# Editing a minibinder against an enoyl-CoA hydratase-related protein

The target is an enoyl-CoA hydratase-related protein from Mycobacteriaceae, possibly just one domain of it. The site is a patch of β-strands with neighbouring loops and a short stretch of helix.

Target sequence: MTESEFVSVRTAPEHPGIGTIALSRPPTNALTRQMYRELAQAAAEVSERDDIRVVIVYGGHEIFCTGDDLAELAELSADEMARSAGDRQAALTAVAELAKPTIAAITGYALGSGLELALAADWRVAGDNVKVGSPEILAGMIPGGGGTVRC

Starting binder, 68 residues: GEYRLFITVVDGKLIVTVQDPDGNRTEEEFPDPKEITSEVLSAPFPLDDDEDLELLAAAVAVIRILVS

In silico complex, binder last:
Amino acid sequence: MTESEFVSVRTAPEHPGIGTIALSRPPTNALTRQMYRELAQAAAEVSERDDIRVVIVYGGHEIFCTGDDLAELAELSADEMARSAGDRQAALTAVAELAKPTIAAITGYALGSGLELALAADWRVAGDNVKVGSPEILAGMIPGGGGTVRC
Amino acid sequence: GEYRLFITVVDGKLIVTVQDPDGNRTEEEFPDPKEITSEVLSAPFPLDDDEDLELLAAAVAVIRILVS
Repeated sequence: MTESEFVSVRTAPEHPGIGTIALSRPPTNALTRQMYRELAQAAAEVSERDDIRVVIVYGGHEIFCTGDDLAELAELSADEMARSAGDRQAALTAVAELAKPTIAAITGYALGSGLELALAADWRVAGDNVKVGSPEILAGMIPGGGGTVRC
Repeated sequence: GEYRLFITVVDGKLIVTVQDPDGNRTEEEFPDPKEITSEVLSAPFPLDDDEDLELLAAAVAVIRILVS
């Protein structure tokens, strides 16, 4: 499946070498099971494309991603929930393990699994409209990495 | 380890947090995000690697998008 509904790979001649994994599921880019599968497919595509050397993960100028789609989760059976957790883990791992340098371009909110996605990137750039998460969390300040530092 | 960068725009200023390979963190403030360049962003560490240069160029592009 080379085309996707909510997660796409975009390139522009103006920025050679840059491939963007774009989340587009209004209003909040909330992650469904389908989006997790599409995200993993996008990660595979950017990994395989020789014209892409650097990867940006982006949700648009309003919002990055608020996490799992709660309406979908409320409707899942136990089996579906287990498969959804598997799809989520596979997608986040695929981004975290990209061999190409990856930047999360963060706007608005990055919550729950959306925050985990932002943290999967190597670098993070947060716009001035970011309303959630301390800078320490977005900087990847996890205990065991050298102590606590404030922005 | 490796260098880690986190970059924010707060009140029209660019705030760059750099974590060195030993886990030490520093914070640099730049007054005009619209004038940021790869050379300015690279100040906390050397720019010898082609991969780092591409990543810094992509970071500048992202900053320009986010502050527009």

None of these binders was made or tested; all structures and binding effects are predictions.

At the start, the binder's first strand pairs with the target's strand at R124 to A126, and its second helix lies across target residues including V54, I56, P101 and W123. Each step edits the incumbent, the best design so far, and is compared with it. Edits always refer to binder residues.

## 1. V9N

Is V9N tolerated without loss of affinity? Yes, predicted affinity is about unchanged. In the first strand, V9 packs against target D128 and forms a backbone hydrogen bond with target A126. Asparagine keeps both and adds a backbone bond to D128. This spot seems to accept a polar side chain of similar size, but the edit is not kept.

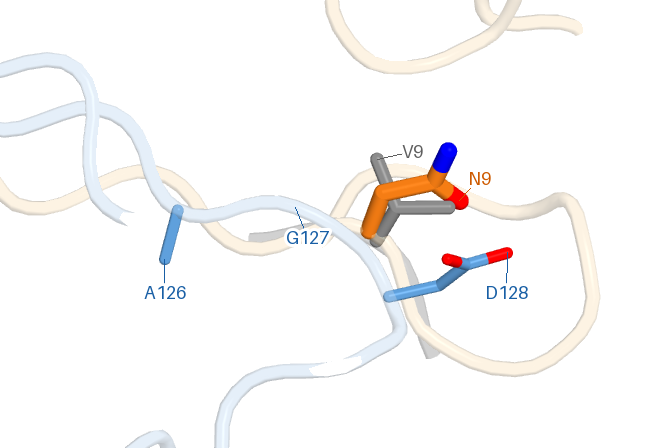
V9N near target A126, G127 and D128, with the old side chain gray, the new one orange and target residues blue. In every panel, a dashed line is a polar contact in that particular model; the text follows the consensus of the predictions, so the two can differ.

## 2. E27P

Suppose someone swapped in E27P: would that be an upgrade for binding? No, it is a predicted downgrade. E27, in the third strand, only grazes target R150, and the variant has no reliable placement on the target. Proline lacks a backbone amide hydrogen, so it may disturb the binder's own sheet.

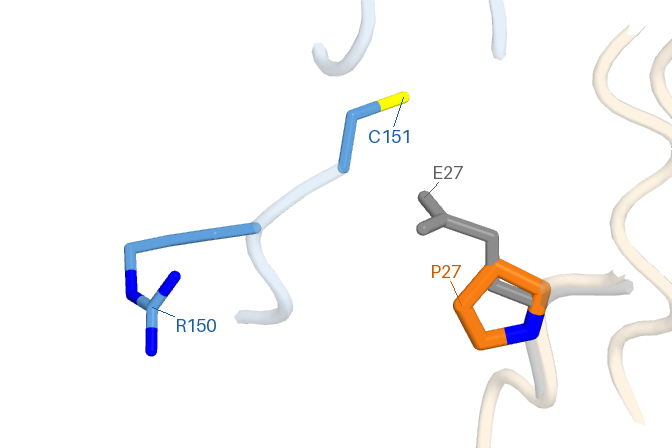
E27P, laid onto the earlier design's pose, near target R150 and C151.

## 3. A58M

Following A58M, how does the binder compare with the incumbent? It is predicted to bind worse. A58, in the second helix, rests against target I18 and V54; with methionine, the binding mode becomes uncertain. The hydrophobic chemistry suits these neighbours, but the longer side chain probably lacks room.

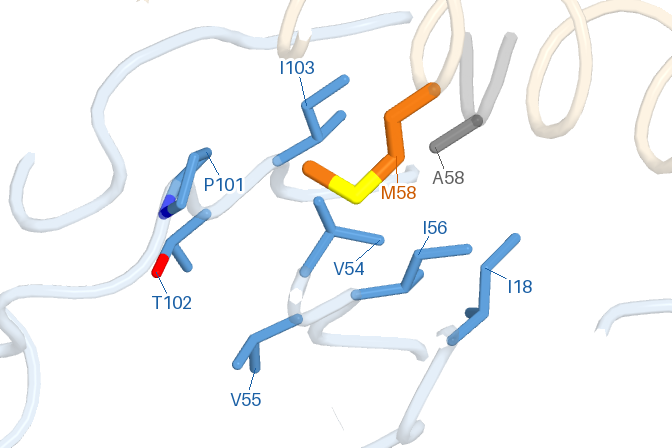
A58M among target I18, V54, I56 and I103.

## 4. E54F

What does E54F do to affinity for the target? It reduces predicted affinity. The binder's helical E54 lies against target R53 and forms a salt bridge with it. Phenylalanine cannot supply that negative charge, which may be why the variant finds no dependable pose.

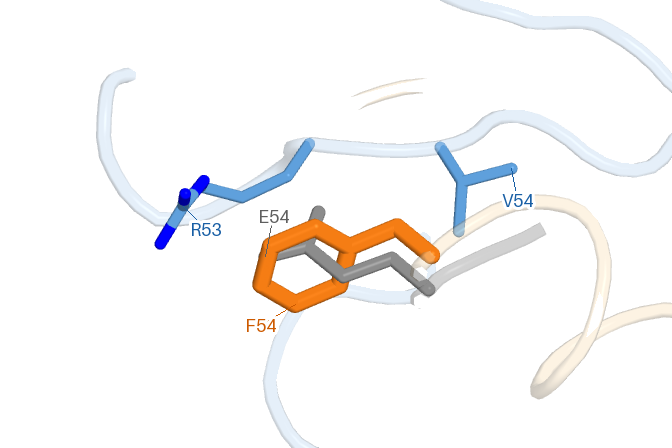
E54F beside target R53 and V54.

## 5. F6M

Is F6M favourable or unfavourable for binding? Neither; the prediction looks neutral. From the first strand, F6 reaches target R124, A126, P135, L138 and A139. Methionine retains only R124 and L138. Elsewhere, binder R25 gains a hydrogen bond to the backbone of target A139, while binder L66 loses target G127. The aromatic ring appears dispensable, though F6 stays for now.

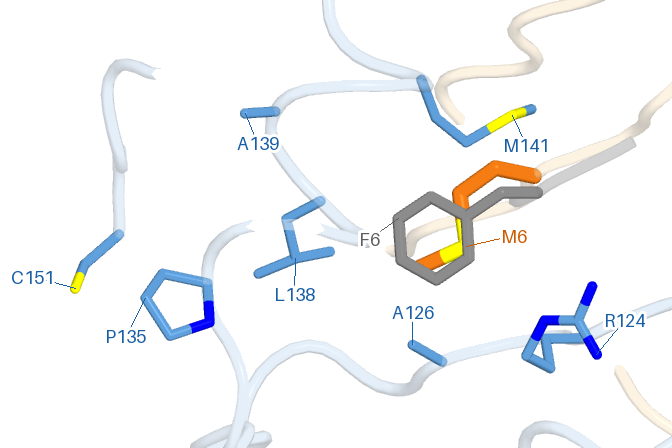
F6M with target R124, A126, P135, L138 and A139.

## 6. V9A

Does V9A make the association with the target less stable? Yes, it is predicted to be less stable. Alanine could still make valine's backbone bond to target A126, yet the complex is no longer modelled with confidence. Since asparagine was tolerated, the likely problem is too little side chain beside target D128.

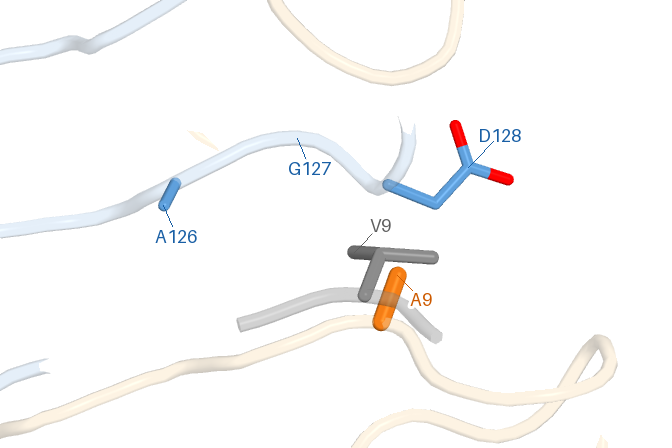
V9A near target A126, G127 and D128.

## 7. I7R

Is I7R tolerated without loss of affinity? No, predicted affinity falls. I7 sits in the middle of the paired strand, bonding through its backbone to target R124 and A126 while its side chain covers V125. The arginine variant cannot be placed reliably, plausibly because it brings a long, charged group into hydrophobic packing.

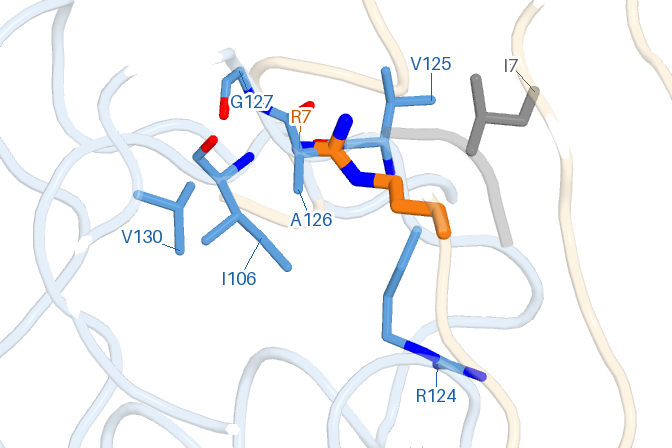
I7R, laid onto the earlier design's pose, near target I106, R124, V125 and A126.

## 8. I63S

Would swapping in I63S be an upgrade for binding? No, the prediction is a downgrade. I63, in the second helix, only brushes target V125, so its direct contact hardly explains the uncertain pose with serine. Isoleucine may instead support the binder's core, a job that small, polar serine would do poorly.

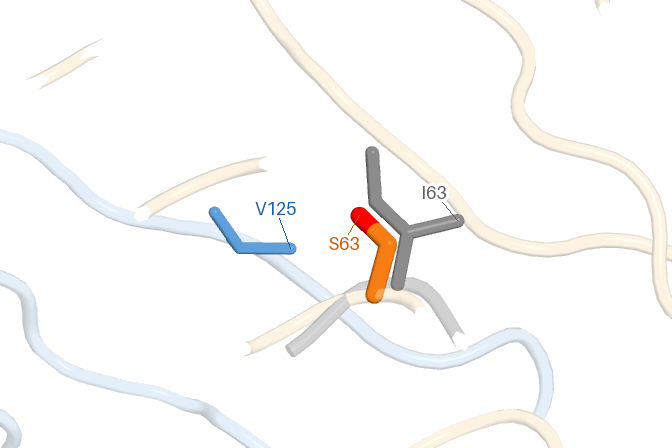
I63S near target V125.

## 9. L55A

After L55A, how does the binder compare with the incumbent? It is expected to bind worse. L55 projects from the second helix onto target P101, I103 and W123. The alanine variant has no well-defined pose, probably because a methyl group leaves much of this hydrophobic patch unfilled.

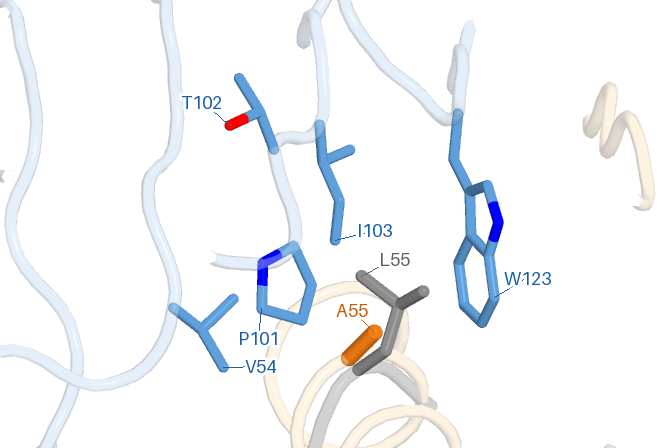
L55A facing target P101, I103 and W123.

## 10. V9I

What does V9I do to affinity? It raises predicted affinity, and this design becomes the incumbent. Like valine, isoleucine bonds through its backbone to target A126 and packs against D128. In the helix, binder L55 gains contact with target V54, and binder A58 with target I56. The extra carbon may seat the binder a little better, although the unchanged local contacts do not show how.

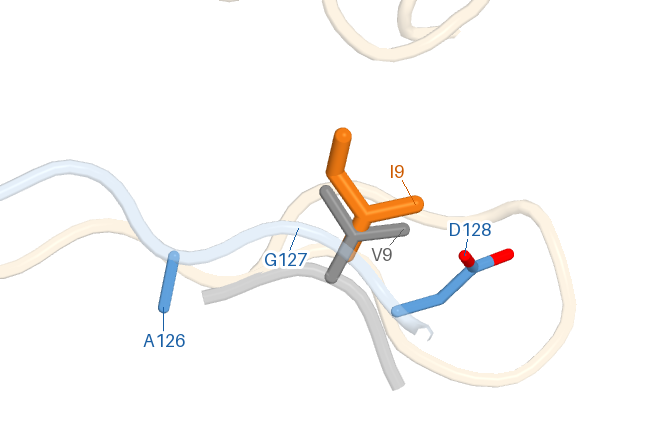
V9I near target A126, G127 and D128.

## 11. I7T

Is I7T favourable or unfavourable for binding? It is predicted to be strongly unfavourable. Threonine keeps isoleucine's strand-friendly branching, but it is shorter and sets a hydroxyl where I7 covered target V125. No trustworthy pose emerges. Together with I7R, this suggests that the backbone bonds to target R124 and A126 need the support of a hydrophobic side chain.

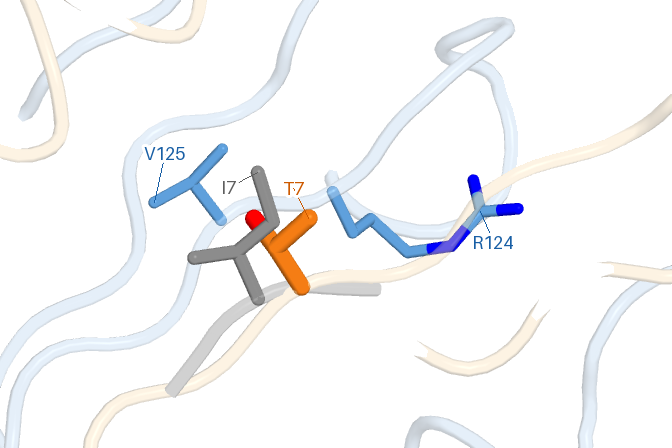
I7T beside target R124 and V125.

## 12. L56K

Does L56K make the association less stable? Yes, the modelled association weakens. Lysine still lies against target W123, as the helical L56 did. Binder F45 gains contact with W123, and binder I9 gains a backbone bond to target D128. However, binder F6, L55 and A58 lose target A126, V54 and I56, respectively. Lysine's carbon chain can cover a ring, but its charge may unsettle the surrounding packing.

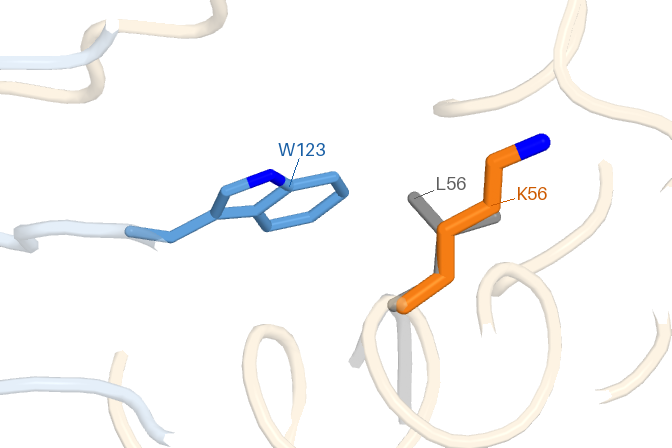
L56K against target W123.

## 13. A59V

Is A59V tolerated without loss of affinity? No, predicted affinity drops sharply. In the incumbent, A59 lightly touches target I103, W123 and V125; with valine, the binder's position is unresolved. Light contact need not mean spare room. Valine may crowd these residues, and its branching also suits a helix less well.

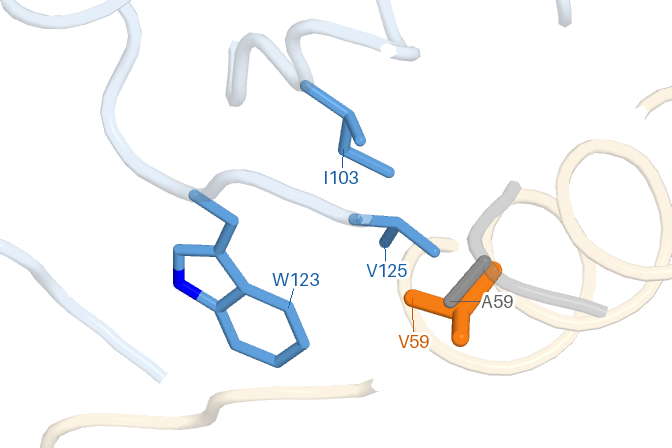
A59V among target I103, W123 and V125.

## 14. L47M

Suppose someone swapped in L47M: would binding improve? No, the prediction is more of a wash, and L47 stays. Both hydrophobic side chains just skim target W123 from a binder loop. The variant loses the contacts of binder L55 with target V54 and binder A58 with target I56, so these alone are unlikely to explain the gain from V9I.

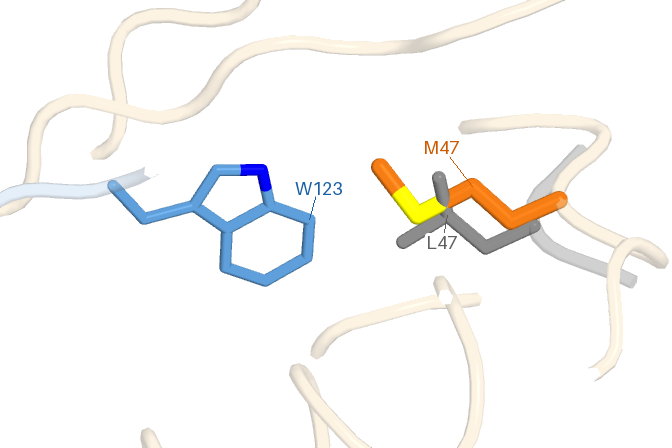
L47M near target W123.

## 15. L55N

Following L55N, how does the binder compare with the incumbent? It is predicted to bind far worse. By now L55 packs against target V54, P101, T102 and W123. Asparagine is close to leucine in size but polar, and it yields no convincing pose. Read alongside L55A, this suggests that the patch needs both bulk and hydrophobicity.

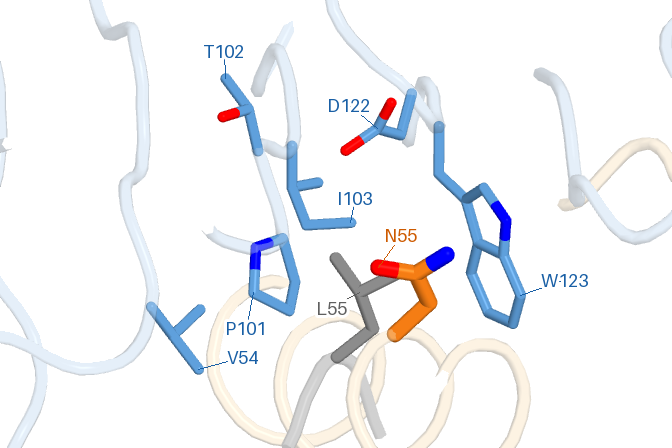
L55N facing target V54, P101, T102 and W123.

## 16. L5Q

What does L5Q do to affinity? It greatly reduces predicted affinity. L5, early in the first strand, lies on target W123 and makes a backbone hydrogen bond with R124. With glutamine, the binding geometry is in doubt. A polar amide is probably a poor cover for the tryptophan ring, and the strand pairing may suffer as a result.

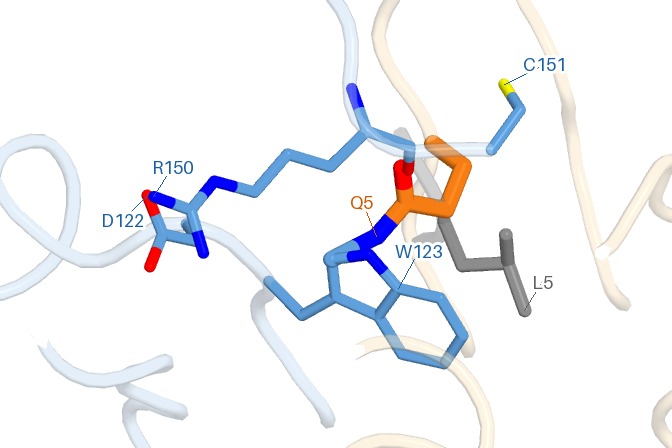
L5Q near target D122 and W123.

## 17. Q19L

Is Q19L favourable or unfavourable for binding? It is predicted to be strongly favourable, and the edit joins V9I in the incumbent. Q19, in the second strand, has no consistent target contact, and leucine only grazes target G147. So little contact does not explain so large a gain. Leucine might stabilize the binder's sheet or sit more comfortably near this glycine-rich stretch.

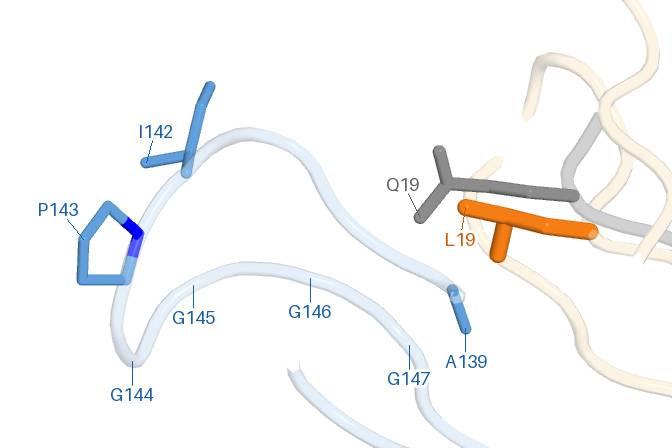
Q19L near target I142, P143 and G144 to G147.

## 18. F6L and T8I

Do F6L and T8I together make the association less stable? No, it is predicted to become more stable, and both edits are carried forward. In the first strand, F6 was touching target R124 and L138; leucine keeps these and adds A139. T8 barely reached target A126, whereas isoleucine packs against C151.

Binder I9 also gains a backbone bond to target D128, though binder D11 now sits near that residue's like charge. Better hydrophobic coverage plausibly helps, but neither edit was tried alone, so the credit cannot be divided.

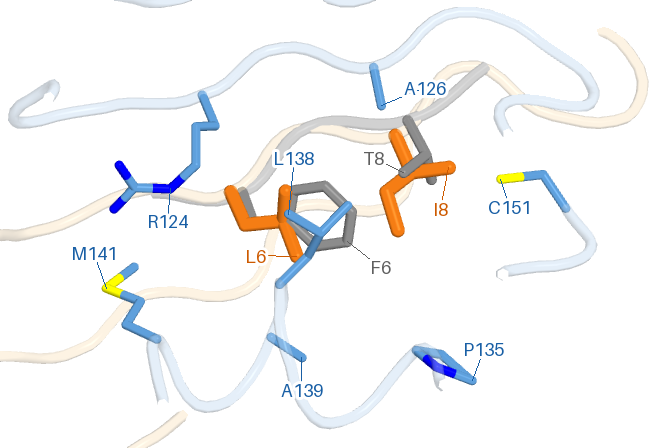
F6L and T8I with target R124, L138, A139 and C151.

## 19. L6W and I9W

Are L6W and I9W together tolerated without loss of affinity? No, predicted affinity falls steeply. W6 keeps target R124 but trades L138 and A139 for I142. W9 rests against target D128, losing isoleucine's contact with G127 and its backbone bonds to A126 and D128.

Binder A58 gains target I18, binder L66 gains A105 and G127, and binder D11 moves away from D128, while binder L55 loses T102. The large rings may pry the end of the paired strand loose, but neither edit can be blamed individually.

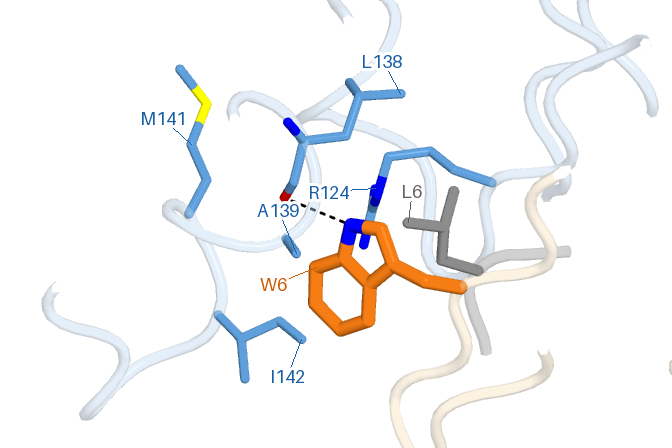
L6W near target R124, L138, A139 and I142.

## What this target wants from a binder

The best design comes from step 18 and carries F6L, T8I, V9I and Q19L. It is predicted to bind far better than the start, with a confidently modelled interface.

Final sequence: GEYRLLIIIVDGKLIVTVLDPDGNRTEEEFPDPKEITSEVLSAPFPLDDDEDLELLAAAVAVIRILVS

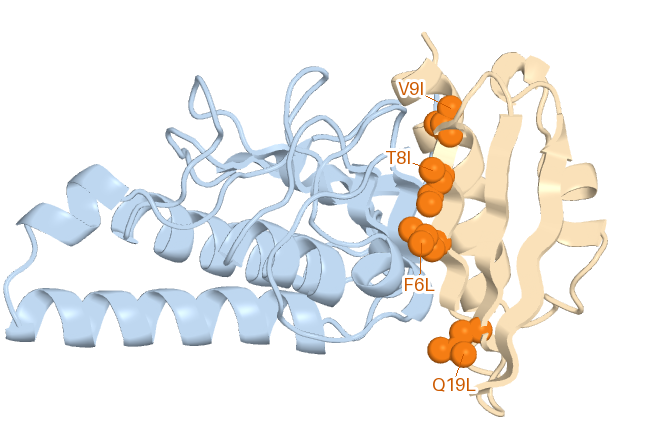
The whole final complex, with the target pale blue, the binder pale orange and side chains that differ from the start as orange spheres.

The predictions favor a binder strand whose positions 5, 7 and 9 pair with the backbone of target R124, A126 and D128. Hydrophobic L5 and I7 should cover target W123 and V125. Position 9 prefers a medium-sized side chain, with isoleucine the best tried. L6 and I8 are favored as a pair, reaching target L138, A139 and C151. Leucine is also favored at position 19, for reasons the contacts leave open.

On the binder's helix, the predictions favor leucines at 55 and 56 against target W123, small alanines at 58 and 59, isoleucine at 63, and E54 paired with target R53. Binder V62 and L66 also cover target V125, although neither was varied.

They disfavor polar or charged replacements at binder positions 5, 7, 55, 56 and 63, alanine at 9 or 55, and extra bulk at 58 or 59. Phenylalanine at 54, proline at 27 and tryptophans at both 6 and 9 are also predicted to weaken binding.